# Editing a nanobody against a Rieske domain

The target was a Rieske domain-containing protein from Pseudomonadota: MSDWTPIGNRDQVAPEWPLAATVGTLAIGVYEVDGALHAIEDICPHAQARLSEGFIEGCEVECPLHNAVFDVTSGKHLRGEPCRDVKTFAVRVVDGRVEVQAPG

The starting binder was a 118-residue nanobody: QVQLQESGGGLVQAGGSLRLSCAASGYTSGINKMGWYRQAPGKEREFVAAISSYGNTSYADSVKGRFTISRDNAKNTVYLQMNSLKPEDTAVYYCAAQALLYIYVTYWGQGTQVTVSS

A model of the two together, with the target as the first chain:
């Protein structure tokens, strides 16, 4: 397991407005659902688009380039254009900073 | 670093229209999502609209059909056309942008007041 990487402040994440970050070469988006933070891959598996730019409703995000929809809490592909699930990452808040743990 | 400057707010009668603008300036490798939030007195900040760098738009249910978001990528400017305004649209409207400077950072403007009178 990799170390925790700070990627932003808690106040930069809001409903419908995720935090987008890059850890090494890995693009990660951090979403708020019911006050809790969730981190998933930010590059849509179907097309090279950022999910964090997509339409967000509740725990769902729709890829901005096509209609693939993912559950941000689980990374699961829910409907729309067929593609793989996205990976999830551990996320925490320490002293107001959002930290993610990318795989080692 | 990116700086966001909102303009176009003001006082308008119910049923009227306003057009908000928000210009992003400063050094960046690119601006991804741009959008608008609003905060009425005594309420939490709420999502209004967003537009992706690809041109896709999204809207809060409360504004669908009345508000239109657009952007001019050459000017790094986002617009919010607000039609059929209601007193419940009264709020401070904040511009937001996802900008890549050294790392990805979300920037917020200082807000512009919109007041809709009955």

The site spanned two patches. At the first, the target's E16–W17–P18 loop met the nanobody's CDR1, CDR3 and framework. At the second, CDR2 lay across target E53, F55, P64 and L65. Numbering is sequential along each chain, with no antibody scheme applied.

All structures and effects here are computed predictions, plausible but untested by experiment. Each mutant was compared with the parent sequence, meaning the best design up to that point.

## S53Y + A97Q + Q98Y

Set against the starting sequence, S53Y + A97Q + Q98Y was predicted to bind far more weakly, with no reliable pose. In CDR2, S53 had hydrogen-bonded to target E53. In CDR3, A97 had grazed target W17, while Q98 lay against that ring and bonded to the backbone of target P18. All three replacements were larger, so crowding was a plausible cause.

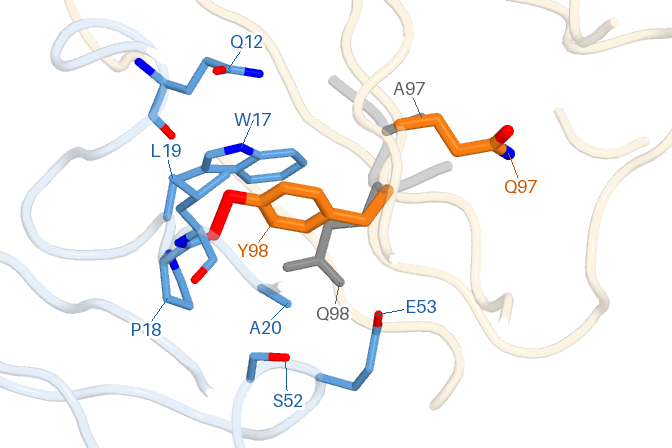
Q98Y and A97Q near target W17 and P18, with old side chains gray, new ones orange and target residues blue. Throughout, dashed lines are the polar contacts of just the one model drawn; the discussion ignores those that don't recur across predictions.

## K33P + N56V + I103N

The affinity of K33P + N56V + I103N was estimated to exceed that of the parent sequence, and all three edits were kept. In CDR1, K33 had reached target E16, W17, S52 and E53, whereas proline touched only E53. In CDR2, N56 had bonded to the backbone of target P64, while valine rested on target F55, a natural hydrophobic partner. N103 in CDR3 just reached target T22.

The pose shifted too. Binder F47 and A50 gained packing on target W17, while binder T106 lost its hydrogen bond to it. Better burial of that ring may have helped, though no single edit could be credited.

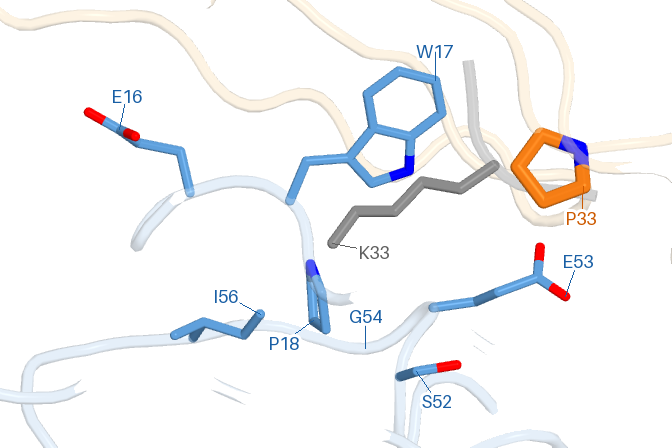
K33P beside target E16, W17 and E53.

## Y54F + Y104R

Y54F + Y104R was a large predicted loss for binding and could not be placed with confidence. Y54 in CDR2 had sat among target A49, E53, P64 and L65, bonding to the backbone of target R50. Phenylalanine lacked the hydroxyl for that bond, and arginine put a charge where Y104 had met target I7, G8 and A21. Either could have mattered.

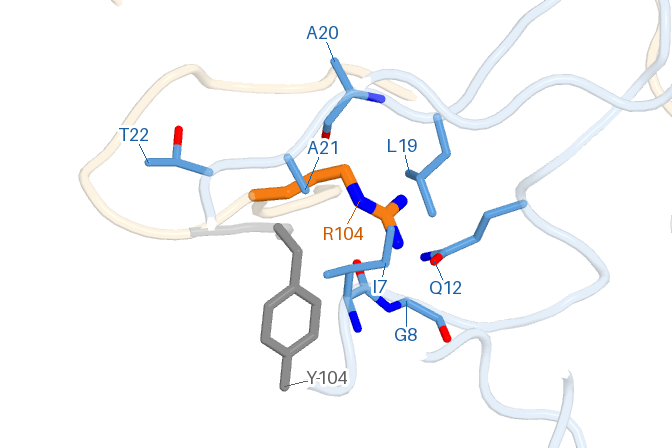
Y104R laid onto the parent's pose, near target I7, G8 and A21.

## V56M + N103Y

According to the structural model, V56M + N103Y sharply decreased binding, leaving no dependable pose. V56 had lain on target F55, and N103 had brushed target T22. Methionine was still hydrophobic, so its length, or the tyrosine's bulk, seemed the likelier problem.

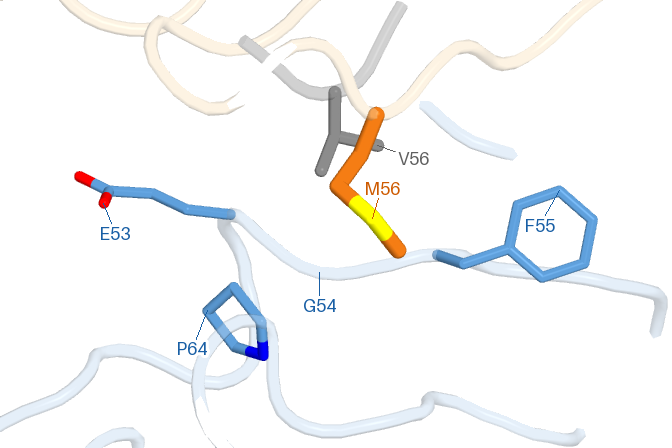
V56M near target G54, F55 and P64.

## Q98R + T106Q

Against the parent sequence, Q98R + T106Q was predicted to make a better binder, and both CDR3 edits were carried forward. R98 preserved the glutamine's contacts with target W17 and P18 and added a hydrogen bond to the backbone of target Q12. Arginine suits such a spot, since it can lie along an aromatic ring while donating to carbonyls. Q106 packed against target Q12, which threonine had only skimmed. These gains apparently outweighed the lost contacts of binder P33 and L100 with target E53 and R50, respectively.

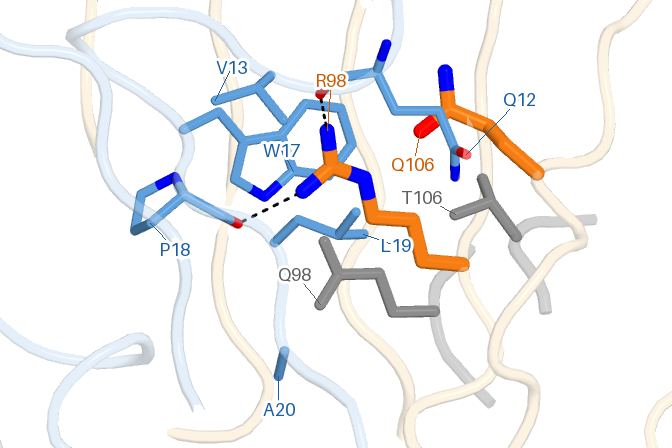
Q98R and T106Q beside target Q12, W17 and P18.

## Y54F + A96Y + Q106S

The model classed Y54F + A96Y + Q106S as strongly affinity-lowering and found no convincing pose. Besides removing the Y54 hydroxyl, this mutant put a large ring where A96 in CDR3 touched target W17, and shortened Q106, which had rested on target Q12. Several contacts were thus at risk together.

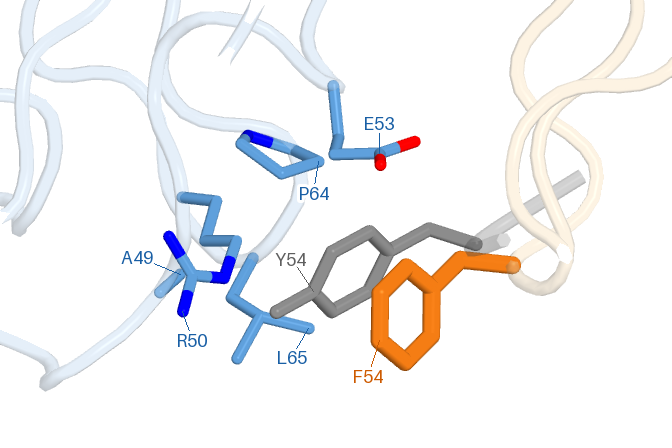
Y54F laid onto the parent's pose, near target R50, P64 and L65.

## Y54I + S58K

Relative to the parent sequence, Y54I + S58K was expected to bind much more weakly, and its pose was unresolved. Isoleucine offered neither the flat ring nor the hydroxyl of Y54. S58 in CDR2 had by now been bonding to the backbone of target E16, and the chance of pairing lysine with that glutamate did not rescue the mutant.

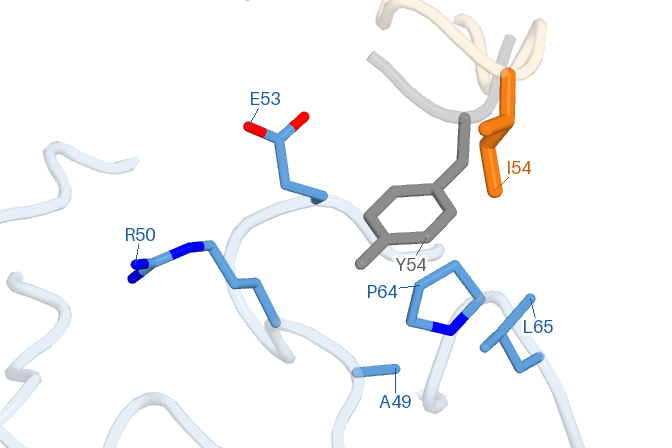
Y54I laid onto the parent's pose, near target E53, P64 and L65.

## Y102E + Y104G

The estimated affinity of Y102E + Y104G was higher than the parent's, making it the new parent sequence. CDR3 position 102 had no lasting contact before or after. Y104 had leaned on target I7, whereas glycine used its backbone to hydrogen-bond to the I7 backbone and to target Q12. Removing the ring probably let the loop approach more closely. Binder Q106 also gained a bond to target Q12, although a salt bridge between framework R45 and target D11 disappeared.

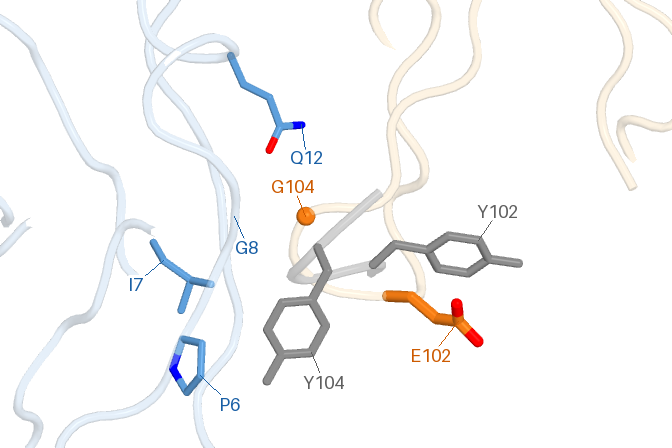
Y104G and Y102E near target I7 and Q12.

## S53L + Y54E

S53L + Y54E came out as a heavy loss for predicted binding, without a credible pose. Leucine could not supply the serine's side-chain bond to target E53. Glutamate at 54 removed the ring lying on target P64 and L65 and brought a negative charge near target E53, which could have repelled it.

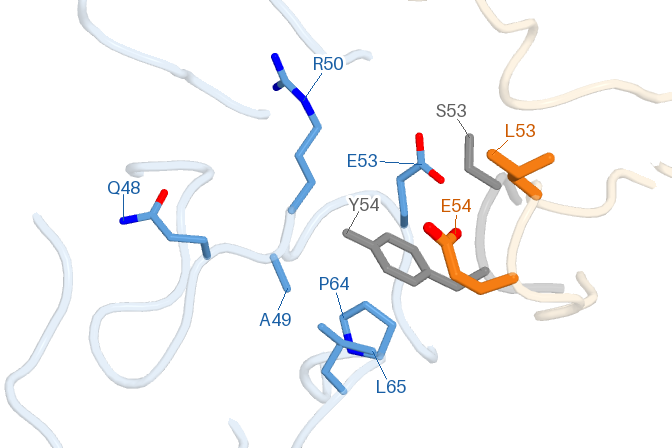
Y54E and S53L laid onto the parent's pose, near target E53, P64 and L65.

## V56A + A96T + R98S

In the model, V56A + A96T + R98S greatly decreased binding, and no firm pose emerged. Alanine trimmed the side chain covering target G54 and F55, while threonine added a branch beside target W17. Serine was probably too short to bridge the backbones of target Q12 and P18 as R98 had.

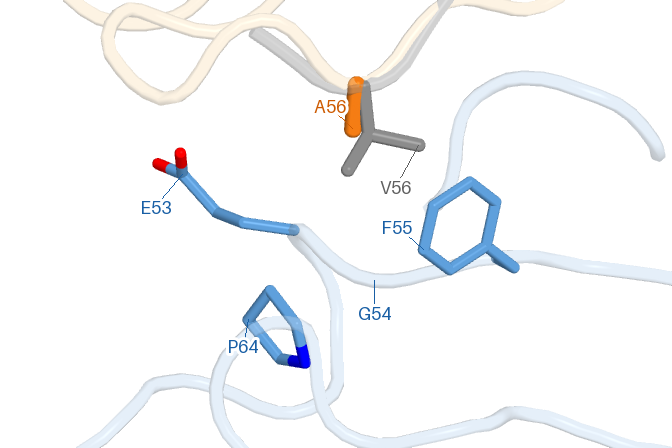
V56A laid onto the parent's pose, near target G54 and F55.

## S52Y + G104N

S52Y + G104N was predicted to leave a far poorer binder than the parent sequence, with no trustworthy placement. S52 in CDR2 had nestled against target E53 and bonded to its backbone, likely leaving little room for tyrosine. Asparagine may also have disturbed the backbone bonds from G104 to target I7 and Q12.

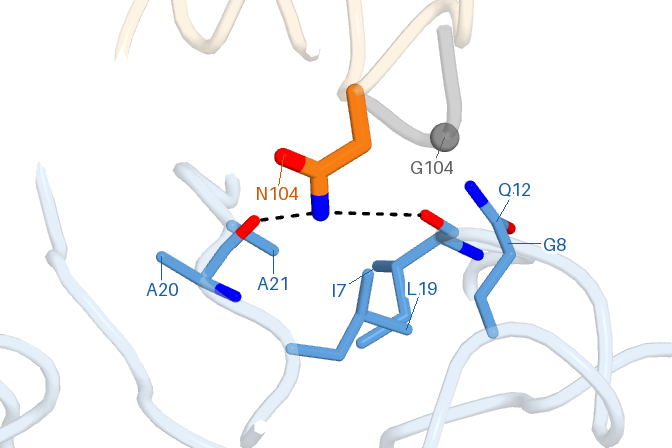
G104N near target I7, G8 and Q12.

## Y54F + S58H + G104Y

Y54F + S58H + G104Y was rated by the model as severely affinity-lowering, and its pose was uncertain. Rings replaced small residues facing target E16 and I7. Y54 no longer bonded to target R50 in this parent, so losing that bond could not explain the result. Y54F was never tested alone, leaving the hydroxyl's value open.

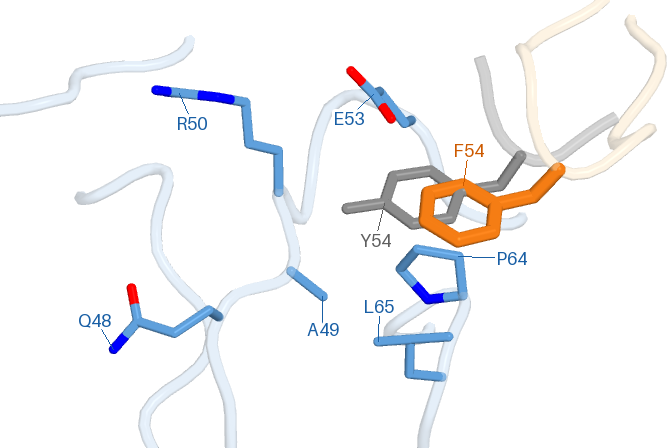
Y54F near target A49, E53, P64 and L65.

## N103T + G104Y + Q106T

Compared with the parent sequence, N103T + G104Y + Q106T was predicted to bind more weakly, though it retained a pose. N103 had settled against target I7 and A21 and bonded to the backbone of target T22, but threonine held no contact. Y104 packed on target P6, I7 and A21 in place of glycine's backbone bonds. T106 kept both packing and bonding with target Q12, which pointed to positions 103 and 104 as the likelier source of the loss.

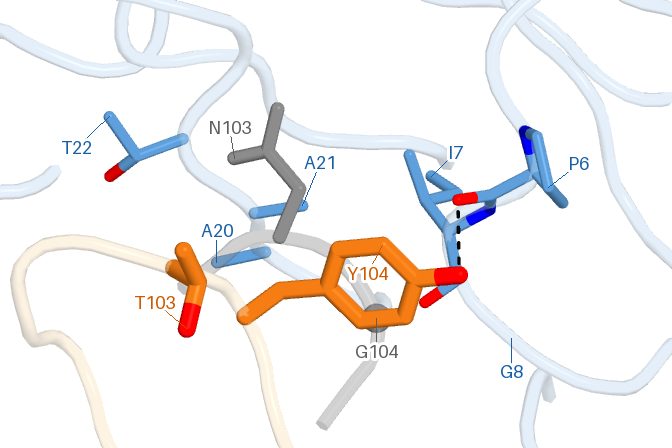
G104Y and N103T near target I7, A21 and T22, with the old binder laid onto the new pose.

## A50G + S52A + S53H

The affinity of A50G + S52A + S53H was estimated to be far below the parent's, with no settled pose. Glycine removed the CDR2 methyl group resting on target W17. The other edits took away both serine hydroxyls at target E53, plausibly loosening the two patches at once.

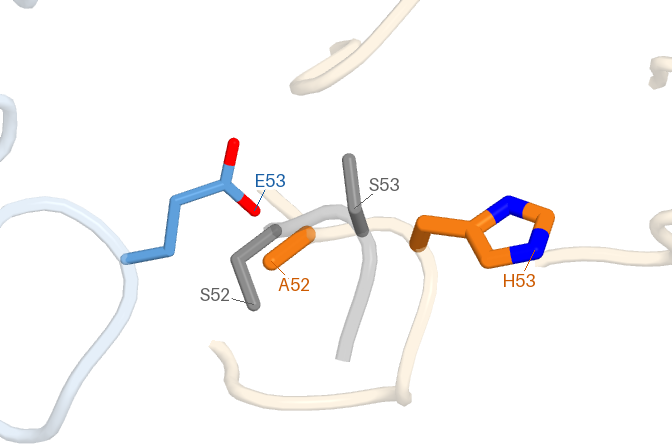
S52A and S53H laid onto the parent's pose, beside target E53.

## V56P + A96P + N103D

V56P + A96P + N103D was a major loss for computed binding and could not be positioned reliably. The prolines, at positions facing target F55 and W17, may have distorted the binder's backbone. Aspartate lacked the amide donor with which N103 had probably engaged the target T22 backbone.

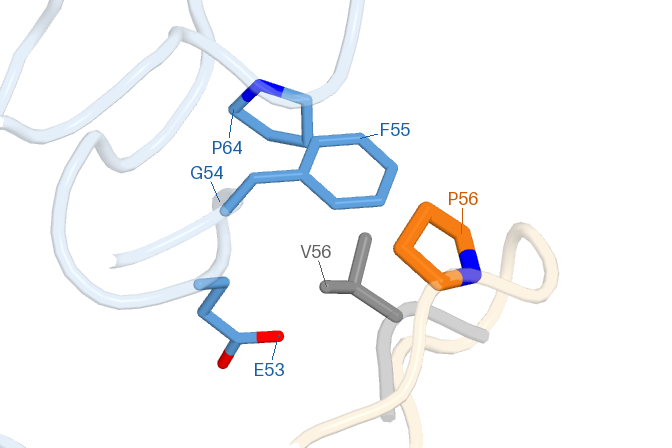
V56P laid onto the parent's pose, near target G54 and F55.

## I31T + S58G + A99V

According to the model, I31T + S58G + A99V increased binding, and this mutant became the parent sequence. Neither position 31 in CDR1 nor 99 in CDR3 held a contact before or after. G58 gave up the serine's bond to target E16, but the backbone of binder Y59 now bonded to that residue and framework K64 formed a salt bridge with it. Glycine may have made room for this, although the edits were not separated. Binder N103 and G104 lost their contacts with target I7, so those were evidently dispensable here.

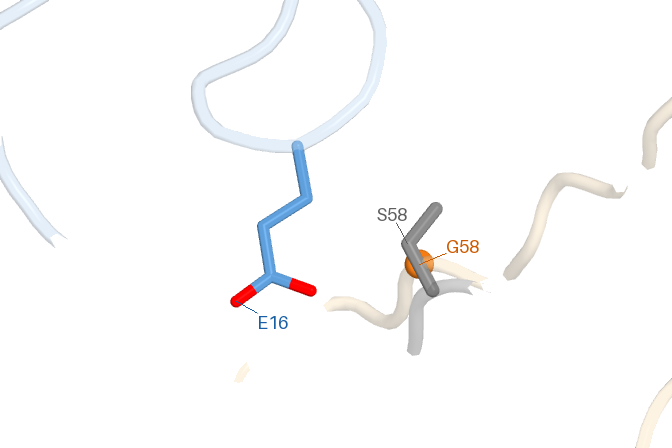
S58G beside target E16.

## G35S + S53N

Against the parent sequence, G35S + S53N was predicted to give a much poorer binder, lacking a clear pose. G35 in CDR1 had lain at the edge of target W17, where even serine might have been cramped. Asparagine could in principle still bond to target E53, so polarity at 53 was not enough to preserve this mutant's fit.

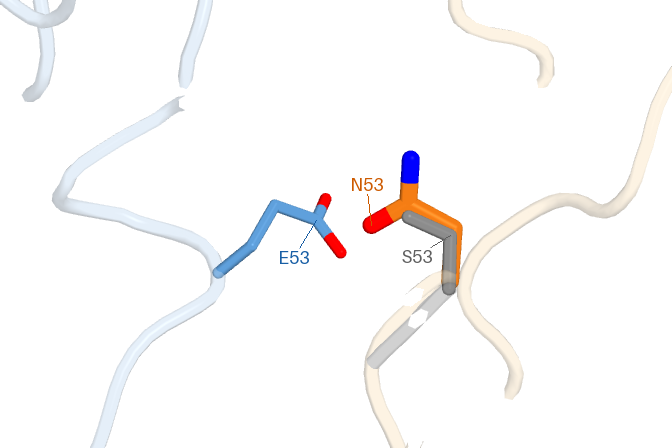
S53N laid onto the parent's pose, beside target E53.

## S53A + Y54T

The prediction marked S53A + Y54T as strongly affinity-lowering, although a pose survived. A53 kept the backbone bond to target E53 but lost the side-chain one. T54 bonded to the backbone of target E53 and touched target P64, yet lost the tyrosine's packing on target E53 and L65. Binder P33 gained contact with target W17, which apparently could not make up for the missing hydroxyl and ring.

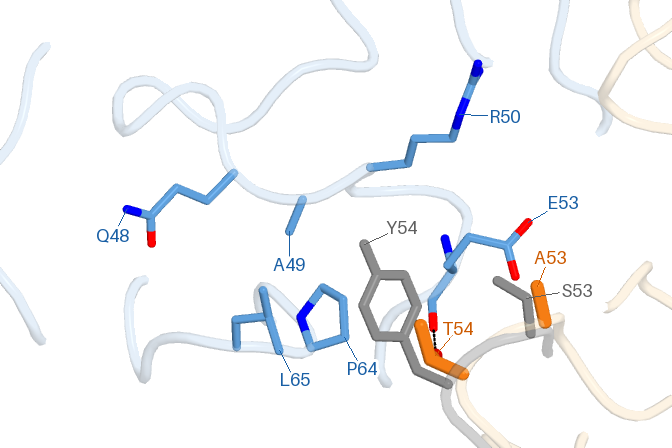
Y54T and S53A near target E53, P64 and L65.

## G35Y + Y54Q

Next to the parent sequence, G35Y + Y54Q was expected to bind far more weakly, with no believable pose. Tyrosine at 35 probably crowded target W17, and flexible, polar glutamine seemed a poor substitute for the ring covering target P64 and L65.

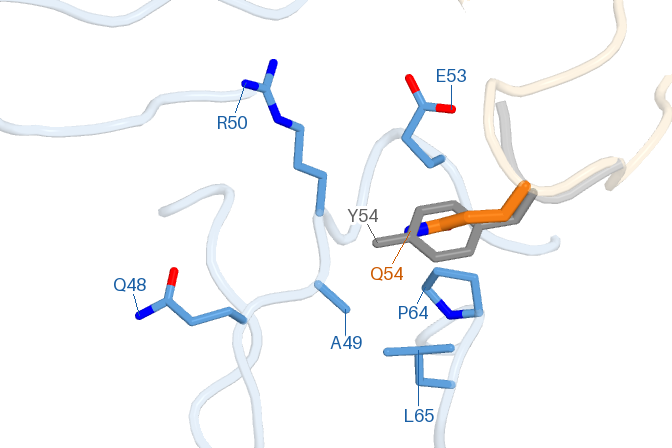
Y54Q laid onto the parent's pose, near target E53, P64 and L65.

## What this target wants from a binder

The best design combined I31T + K33P + N56V + S58G + Q98R + A99V + Y102E + I103N + Y104G + T106Q. It had a confidently modelled interface and was predicted to bind far better than the start.

Its sequence was: QVQLQESGGGLVQAGGSLRLSCAASGYTSGTNPMGWYRQAPGKEREFVAAISSYGVTGYADSVKGRFTISRDNAKNTVYLQMNSLKPEDTAVYYCAARVLLENGVQYWGQGTQVTVSS

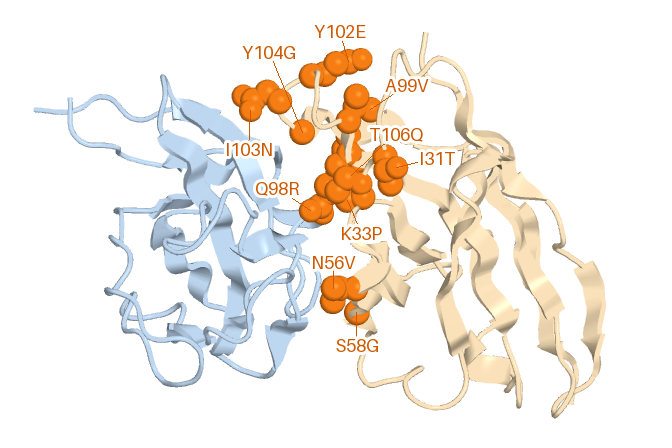
The final complex, with the target pale blue, the binder pale orange and side chains differing from the start as orange spheres.

The predictions favored surrounding target W17 with binder Y37, F47, a small A50 and a long R98 that also bonded to the target backbone. Target Q12 took hydrogen bonds from binder Y37, R98 and Q106, while the amide of binder N103 suited target T22. Glycine was favored at binder positions 104 and 58, the latter alongside the Y59 backbone and a positive K64 at target E16.

At the other patch, the predictions favored small hydroxyl-bearing residues at binder 52 and 53 for target E53, tyrosine at 54 over target P64 and L65, and a compact hydrophobic valine at 56 on target G54 and F55.

They argued against replacing S53 or Y54, since every mutant that did so fared far worse, and against added bulk at binder 35, 52 and 96. Because edits always came in groups, these preferences remain inferences from combinations.